The binder covered a helical surface on the Rho termination factor-like N-terminal domain-containing protein of Pseudanabaena sp. PCC 7367, where a patch of hydrophobic side chains lay among charged and polar ones.

Target sequence: MAEIKHYREFLLNQEREVFLAGMRGQIPLEQAMHQLAETKSALASLRDRLVMLNIRQLKQLAVGSGIRYYSRLRKAELIEALAG

The starting nanobody (VHH): QVQLVESGGGLVQAGGSLRLSCAASGYTDSIDIVGWFRQAPGKEREGVAAMDLGKGLTLYADSVKGRFTISRDKGKNTVYLQMDSLKPEDTATYYCAAILILRGGRIEEQWGQGTQVTVSS

In silico complex, binder last:
């Protein structure tokens, strides 16, 4: 459970860093697009894994991820918050 | 499958404008990133502009910032490249490309056939 939270945060940070690098011209735009695609692919795979969890398991991940007001969310909303 | 069709290319005088369109058909829900690329004879292909369709974020090559704008029409599955203040060095074949994120996280890349843009002095 805690490893999924850590991995998700790593992927989101990686996505932000690639986008900023592309904006700043530090990497060619085609390279930025492909690196963003790899990060989005990894997040999609994480989403597939989250879909297999029940709502109790998802709420535990939400607590560990610092998502506020998670108790009001339905399963699909929890998956979106955790994977997005 | 996804198919991309570019249109809007042509001949224009320096300082002029063109608007390129990239119309997507097929299973377009999987498209996550769209980009515009260009290639002039004897040169390597270069990226011009890209858009993250989910977040609406855009990237531009330094050579076109402030002159080109990428945008989308969500209802028509079409991405545009508005090209203003055109220069002869913008002359190239322009391609759109889409990156799809499929089930299981598989990545697929689709390209259009290209459209010619020629900017005369």

Residues are numbered sequentially along each chain, not by an antibody scheme. All structures and effects described here came from computational prediction, not from measurement. Each variant was compared with the template, the best design up to that point.

Gly54Glu and Leu59Phe, both in CDR2, were together predicted to improve binding. Gly54 had made no steady contact, whereas Glu54 formed a salt bridge with target Lys40, though near the like charge of target Glu15. Phe59 kept the leucine's contacts with target Phe19, Gly22, Met23 and Leu29, and also reached Leu36. Either edit could have supplied the gain, and both entered the template.

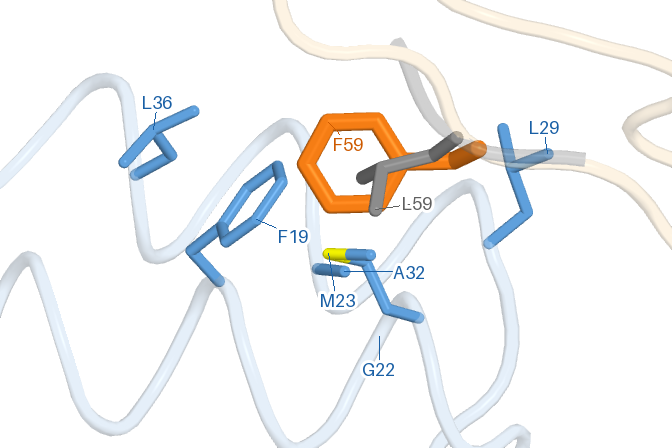
Leu59Phe beside target Phe19, Met23, Leu29 and Leu36, with the old side chain gray, the new one orange and target residues blue. Dashes in these pictures mark polar contacts in a single prediction; the discussion ignores those that don't recur across predictions.

Glu54Asp left predicted affinity about the same. The shorter acid only grazed target Lys40, giving up the salt bridge but also the proximity to Glu15. The two effects may have cancelled, or neither mattered much. Glu54 stayed.

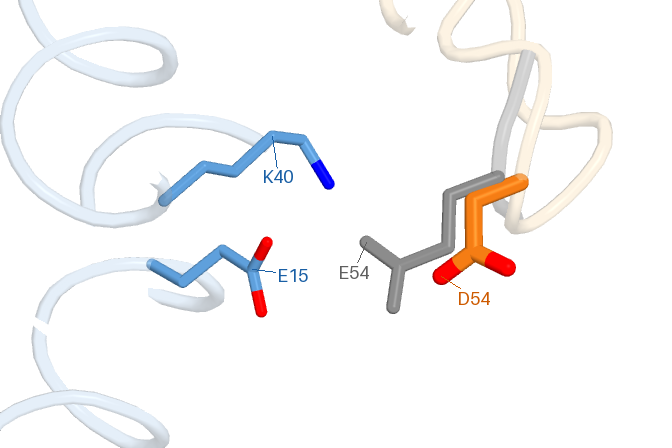
Glu54Asp with target Glu15 and Lys40.

Phe59Leu with Glu109Ala in CDR3 brought a large predicted loss. Phe59 had filled the patch around target Phe19, and Glu109 had hydrogen-bonded to target His34, but the variant could not be placed with confidence. Since the starting design had accommodated Leu59, suspicion fell on Ala109, although its effect was not isolated.

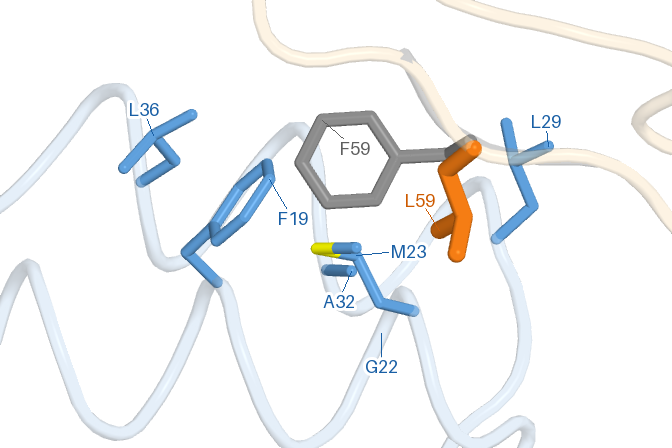
Phe59Leu, overlaid on the earlier pose, with target Phe19, Met23, Leu29 and Leu36.

Phe59Arg alone was predicted to impair binding severely. No reliable pose emerged. The ring had rested among target Phe19, Met23, Leu29 and Leu36, so the likely cost was putting a charge into nonpolar surroundings with no partner to compensate it.

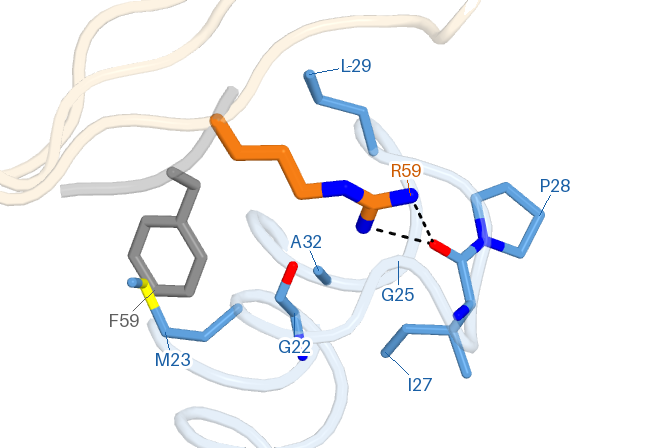
Phe59Arg near target Gly22, Met23, Leu29 and Ala32.

With Ile33Leu in CDR1, the modelled interaction got stronger. Both side chains lay against target Met33, Leu36, Ala37 and Lys40, so the contacts did not explain the gain. Leucine branches farther from the backbone and may simply have fitted this stretch of helix better. It was carried forward.

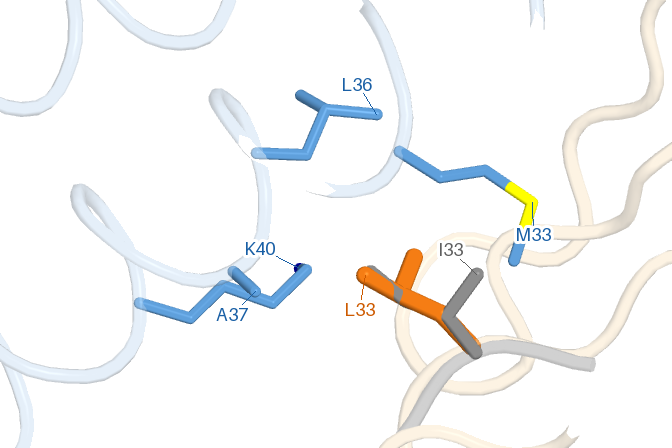
Ile33Leu against target Met33, Leu36, Ala37 and Lys40.

Leu33Pro with Leu57Ala in CDR2 came out far behind in the prediction. The binding arrangement became uncertain. The pair removed one leucine from the target helix around Met33 and another from target Phe19, and proline also constrains the backbone. Any of these could have contributed.

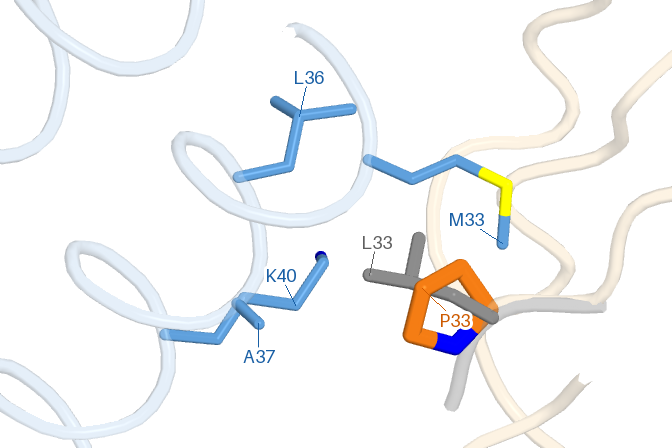
Leu33Pro, overlaid on the earlier pose, with target Met33, Leu36, Ala37 and Lys40.

Predicted affinity decreased sharply with Asp52Glu in CDR2 and Ile99Arg in CDR3. Asp52 had paired with target Lys40 while lying near Glu15 and touching Phe19, and Ile99 had covered target Met33 and Ala37. The variant had no dependable pose. An arginine on that hydrophobic surface seemed the harsher change, but the longer acid could also have been a poor fit.

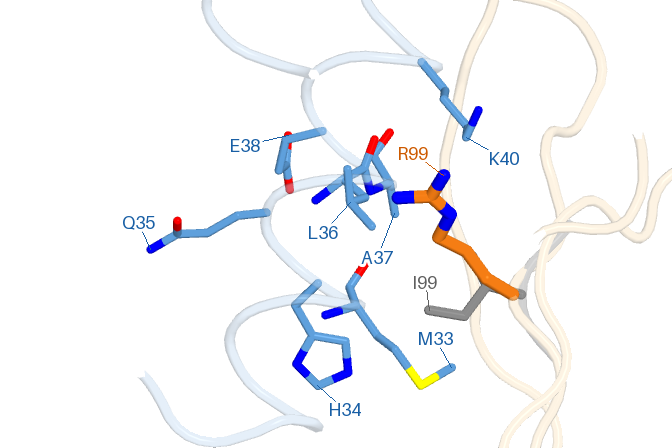
Ile99Arg, overlaid on the earlier pose, near target Met33, His34 and Ala37.

Asp52Trp and Glu109His together also gave a large predicted loss. They replaced the acid paired with target Lys40 and the acid bonded to target His34, and no convincing complex was found. Lost polar contacts or the bulk of tryptophan might have been responsible.

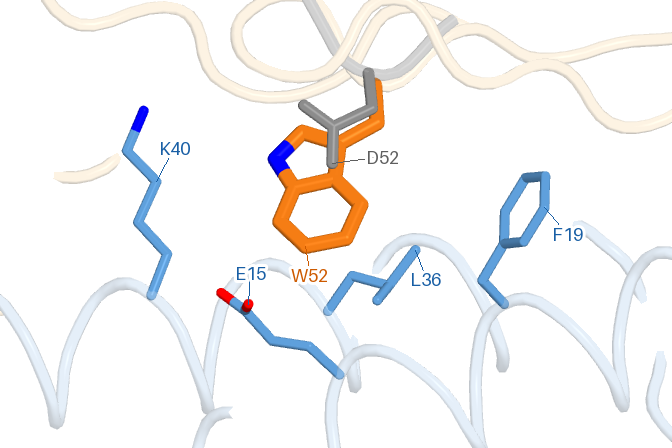
Asp52Trp among target Glu15, Phe19, Leu36 and Lys40.

Combining Asp29Ser and Leu33Gln in CDR1 made the modelled interaction much weaker. The binder's position was again unresolved. Asp29 had no steady contact to lose, so the more plausible cause was a polar amide replacing the leucine that covered target Met33, Leu36 and Ala37.

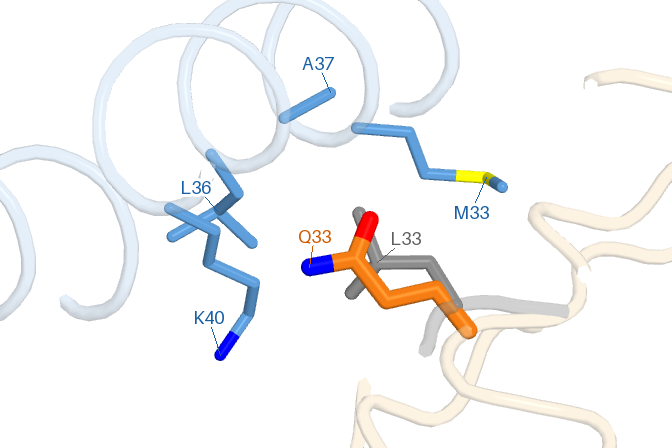
Leu33Gln, overlaid on the earlier pose, with target Met33, Leu36, Ala37 and Lys40.

Gly35Ser, also in CDR1, was predicted to impair binding. Glycine had just brushed target Met33, and serine made no steady contact. Binder Phe59 picked up target Met33, but binder Phe37 lost it, and Glu109 moved away from target His34 and Glu30. Even a small side chain here apparently altered how the nanobody sat on the helix.

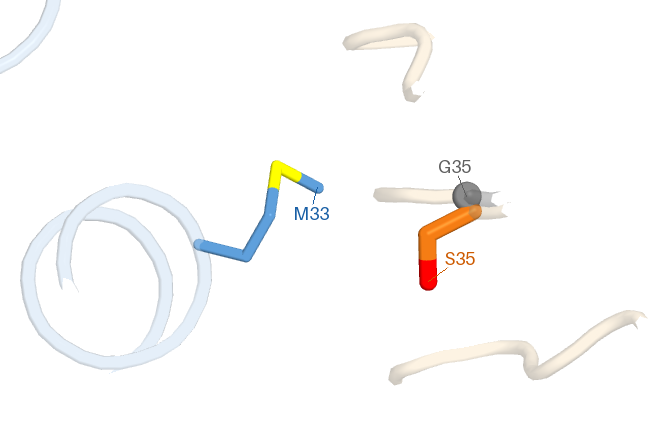
Gly35Ser next to target Met33.

Ala50Val and Phe59Leu, both in CDR2, came out ahead in the prediction. Val50 met the same target residues as alanine, Leu29 and Met33, with more hydrophobic bulk. Leu59 gave up target Leu36 but held the rest of its patch, and framework Trp111 gained contact with target Glu30. Valine may have filled spare room, or the two sizes may have complemented each other. The pair became part of the template, showing that position 59 did not need an aromatic ring.

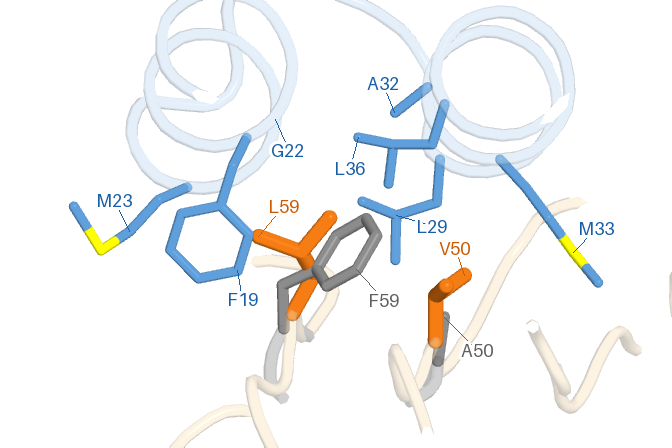
Phe59Leu and Ala50Val with target Phe19, Met23, Leu29, Met33 and Leu36.

Asp29Ser with Glu109Lys produced no clear predicted change. Binder position 29 stayed out of steady contact. Lys109 traded the hydrogen bond and packing with target His34 for a salt bridge with target Glu30, which Trp111 no longer touched. The His34 bond therefore looked replaceable, perhaps provided another polar contact took over. Neither edit was kept.

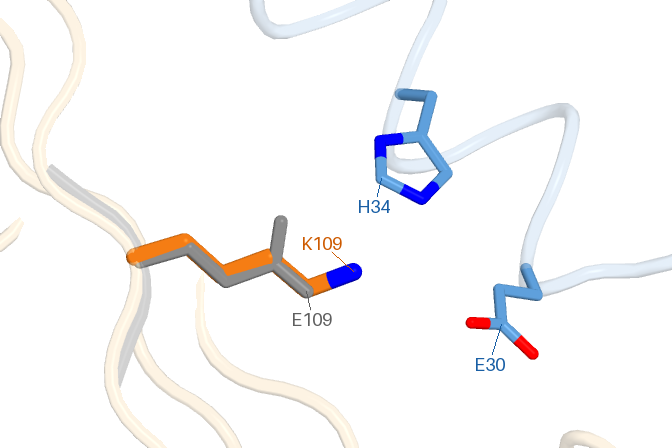
Glu109Lys with target Glu30 and His34.

Val50Ile with Asp52Phe was predicted to impair binding greatly. Ile50 still lay on target Leu29 and Met33, while Phe52 exchanged the salt bridge to target Lys40 for packing against Phe19 and Leu36. Binder Leu33 lost target Lys40, which binder Asp32 now touched, and Trp111 left target Glu30. The new hydrophobic contacts seemingly could not make up for the lost charge pair or for crowding by either larger residue.

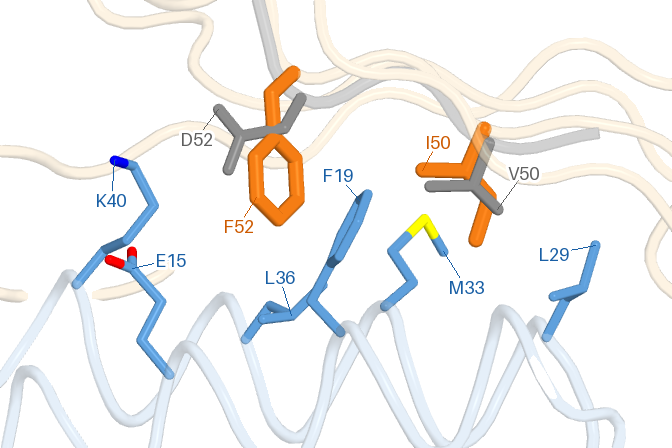
Asp52Phe and Val50Ile with target Phe19, Leu29, Met33, Leu36 and Lys40.

Leu33Glu decreased predicted affinity. Glutamate retained target Met33 but lost Leu36, Ala37 and Lys40, and Trp111 again left target Glu30. It was the neighbouring binder Asp32, not the new acid, that gained a salt bridge with target Lys40. This suggested that nonpolar coverage of the helix was worth more than another charge pair.

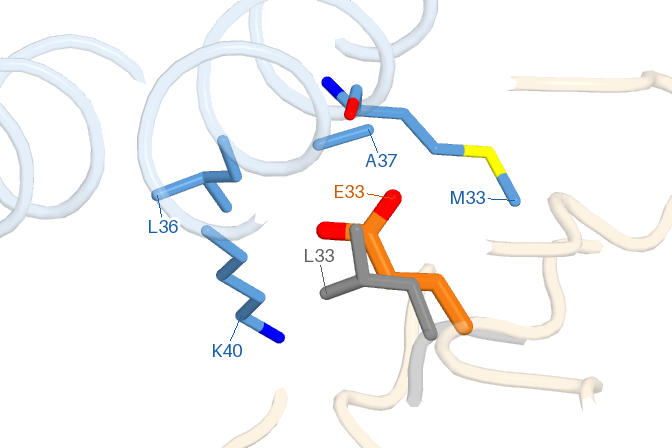
Leu33Glu beside target Met33, Leu36, Ala37 and Lys40.

Gly35Asp with Gly105Arg in CDR3 fell far behind in the prediction. Arg105 kept the backbone hydrogen bond to target Ser41, packed against Ala44 and Ser45, and formed a salt bridge with Asp48. However, Asp35 put a charge against target Met33, and Val50 lost that residue. Ile101 shifted from target Ala37 to Ser41, and Gly104 lost its bond to target Ser45. Given the serine result, Asp35 was the likelier cause, leaving the arginine's own effect unknown.

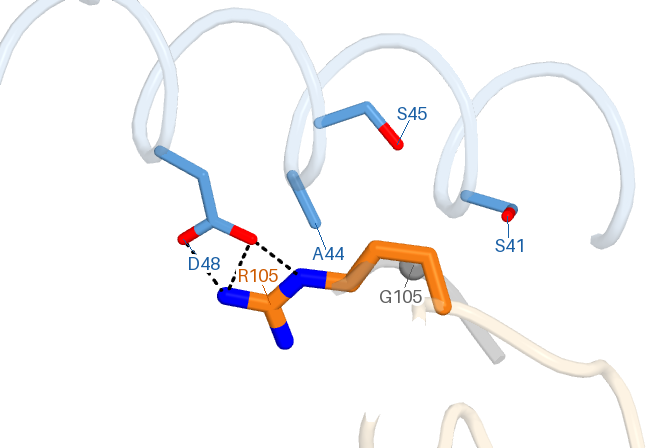
Gly105Arg with target Ser41, Ala44, Ser45 and Asp48.

The modelled interaction got weaker with Leu33Asn and the CDR2 edit Thr58Ser. Position 58 only skimmed target Phe19 either way. Asn33 touched target Met33 and hydrogen-bonded to its backbone, but abandoned Leu36, Ala37 and Lys40. Binder Asp32 took over Asp52's salt bridge with target Lys40, and Gly104 lost target Ser45. Reduced packing at position 33 probably contributed, though the contacts did not explain why the glutamine variant had fared so much worse.

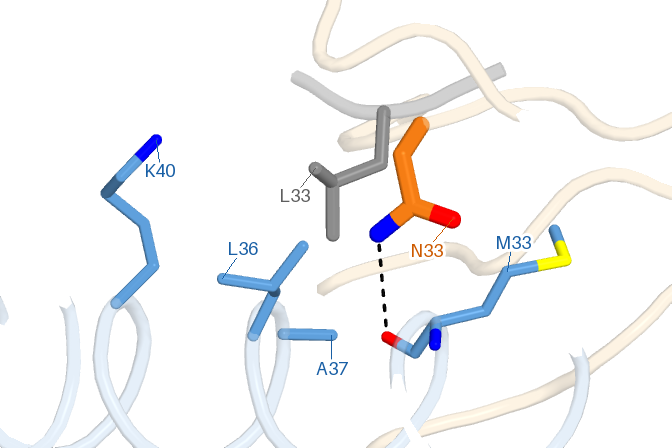
Leu33Asn against target Met33, Leu36, Ala37 and Lys40.

Gly35Tyr with Ile101Trp in CDR3 led to a large predicted loss. No trustworthy pose remained. Large rings had replaced a glycine close to target Met33 and an isoleucine lying on target Ala37 and Lys40, and either might have held the surfaces apart.

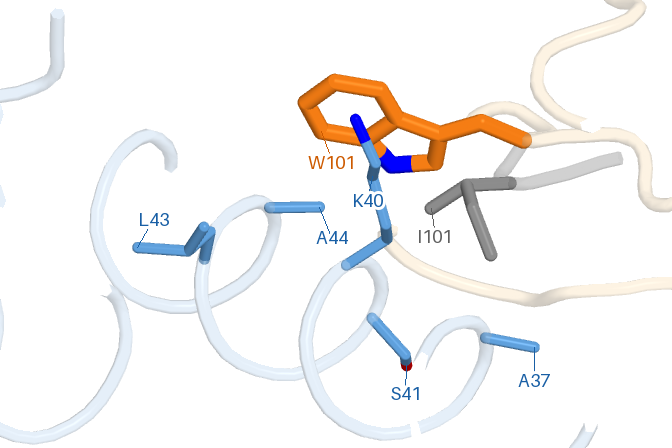
Ile101Trp near target Ala37, Lys40, Ser41 and Ala44.

Predicted affinity also decreased steeply with Asp52Leu and Ile101Trp. This pair removed an acidic partner of target Lys40 and added bulk beside that same lysine, and the complex could not be modelled confidently. Both tryptophan variants at position 101 carried another suspect edit, so its share remained unclear.

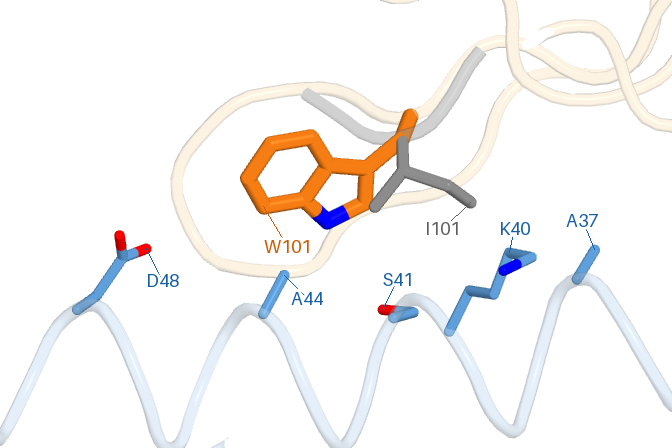
Ile101Trp with target Ala37, Lys40, Ala44 and Asp48.

The best design overall carried Ile33Leu, Ala50Val and Gly54Glu, with position 59 back at its original leucine. It was predicted to bind far better than the start, with moderate confidence in the modelled interface.

Final sequence: QVQLVESGGGLVQAGGSLRLSCAASGYTDSIDLVGWFRQAPGKEREGVAVMDLEKGLTLYADSVKGRFTISRDKGKNTVYLQMDSLKPEDTATYYCAAILILRGGRIEEQWGQGTQVTVSS

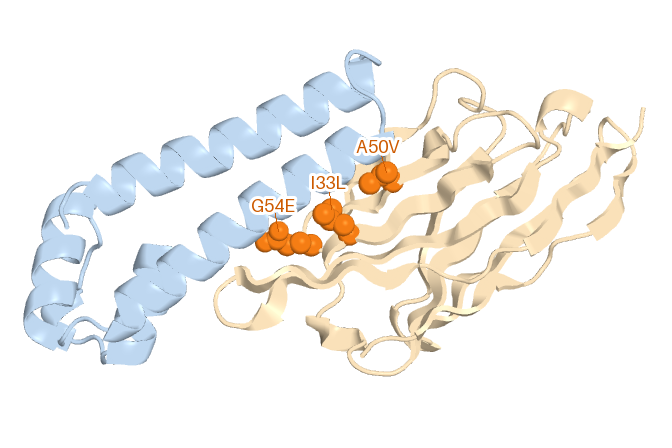
The whole final complex, with the target pale blue, the binder pale orange and side chains that differ from the start as orange spheres.

The predictions favored moderately sized hydrophobic side chains over the target's Phe19, Met23, Leu29, Met33, Leu36 and Ala37. On the binder, that meant leucine at 33, where it beat isoleucine and every polar replacement came with a loss, and valine at 50 alongside leucine at 59. Phenylalanine also served at 59, but arginine did not. Glycine was preferred at 35, where even serine was costly. Leu57, Ile99 and Ile101 completed this surface and looked worth keeping, though they were changed only in pairs.

Around that core, the predictions favored keeping Asp52 opposite target Lys40, since every variant replacing it lost heavily, albeit always with a second edit. Position 54 accepted either acid, and 109 accepted glutamate facing target His34 or lysine facing target Glu30. The backbone of Gly104 and Gly105 bonded to target Ser41, Ser45 and Asp48, while the salt bridges from Arg45 to target Glu30 and Lys55 to target Glu15 went untested. The changes to avoid were charged or polar groups on the hydrophobic core and, less certainly, large rings at 35, 52 or 101. New salt bridges did not rescue variants that had lost core packing.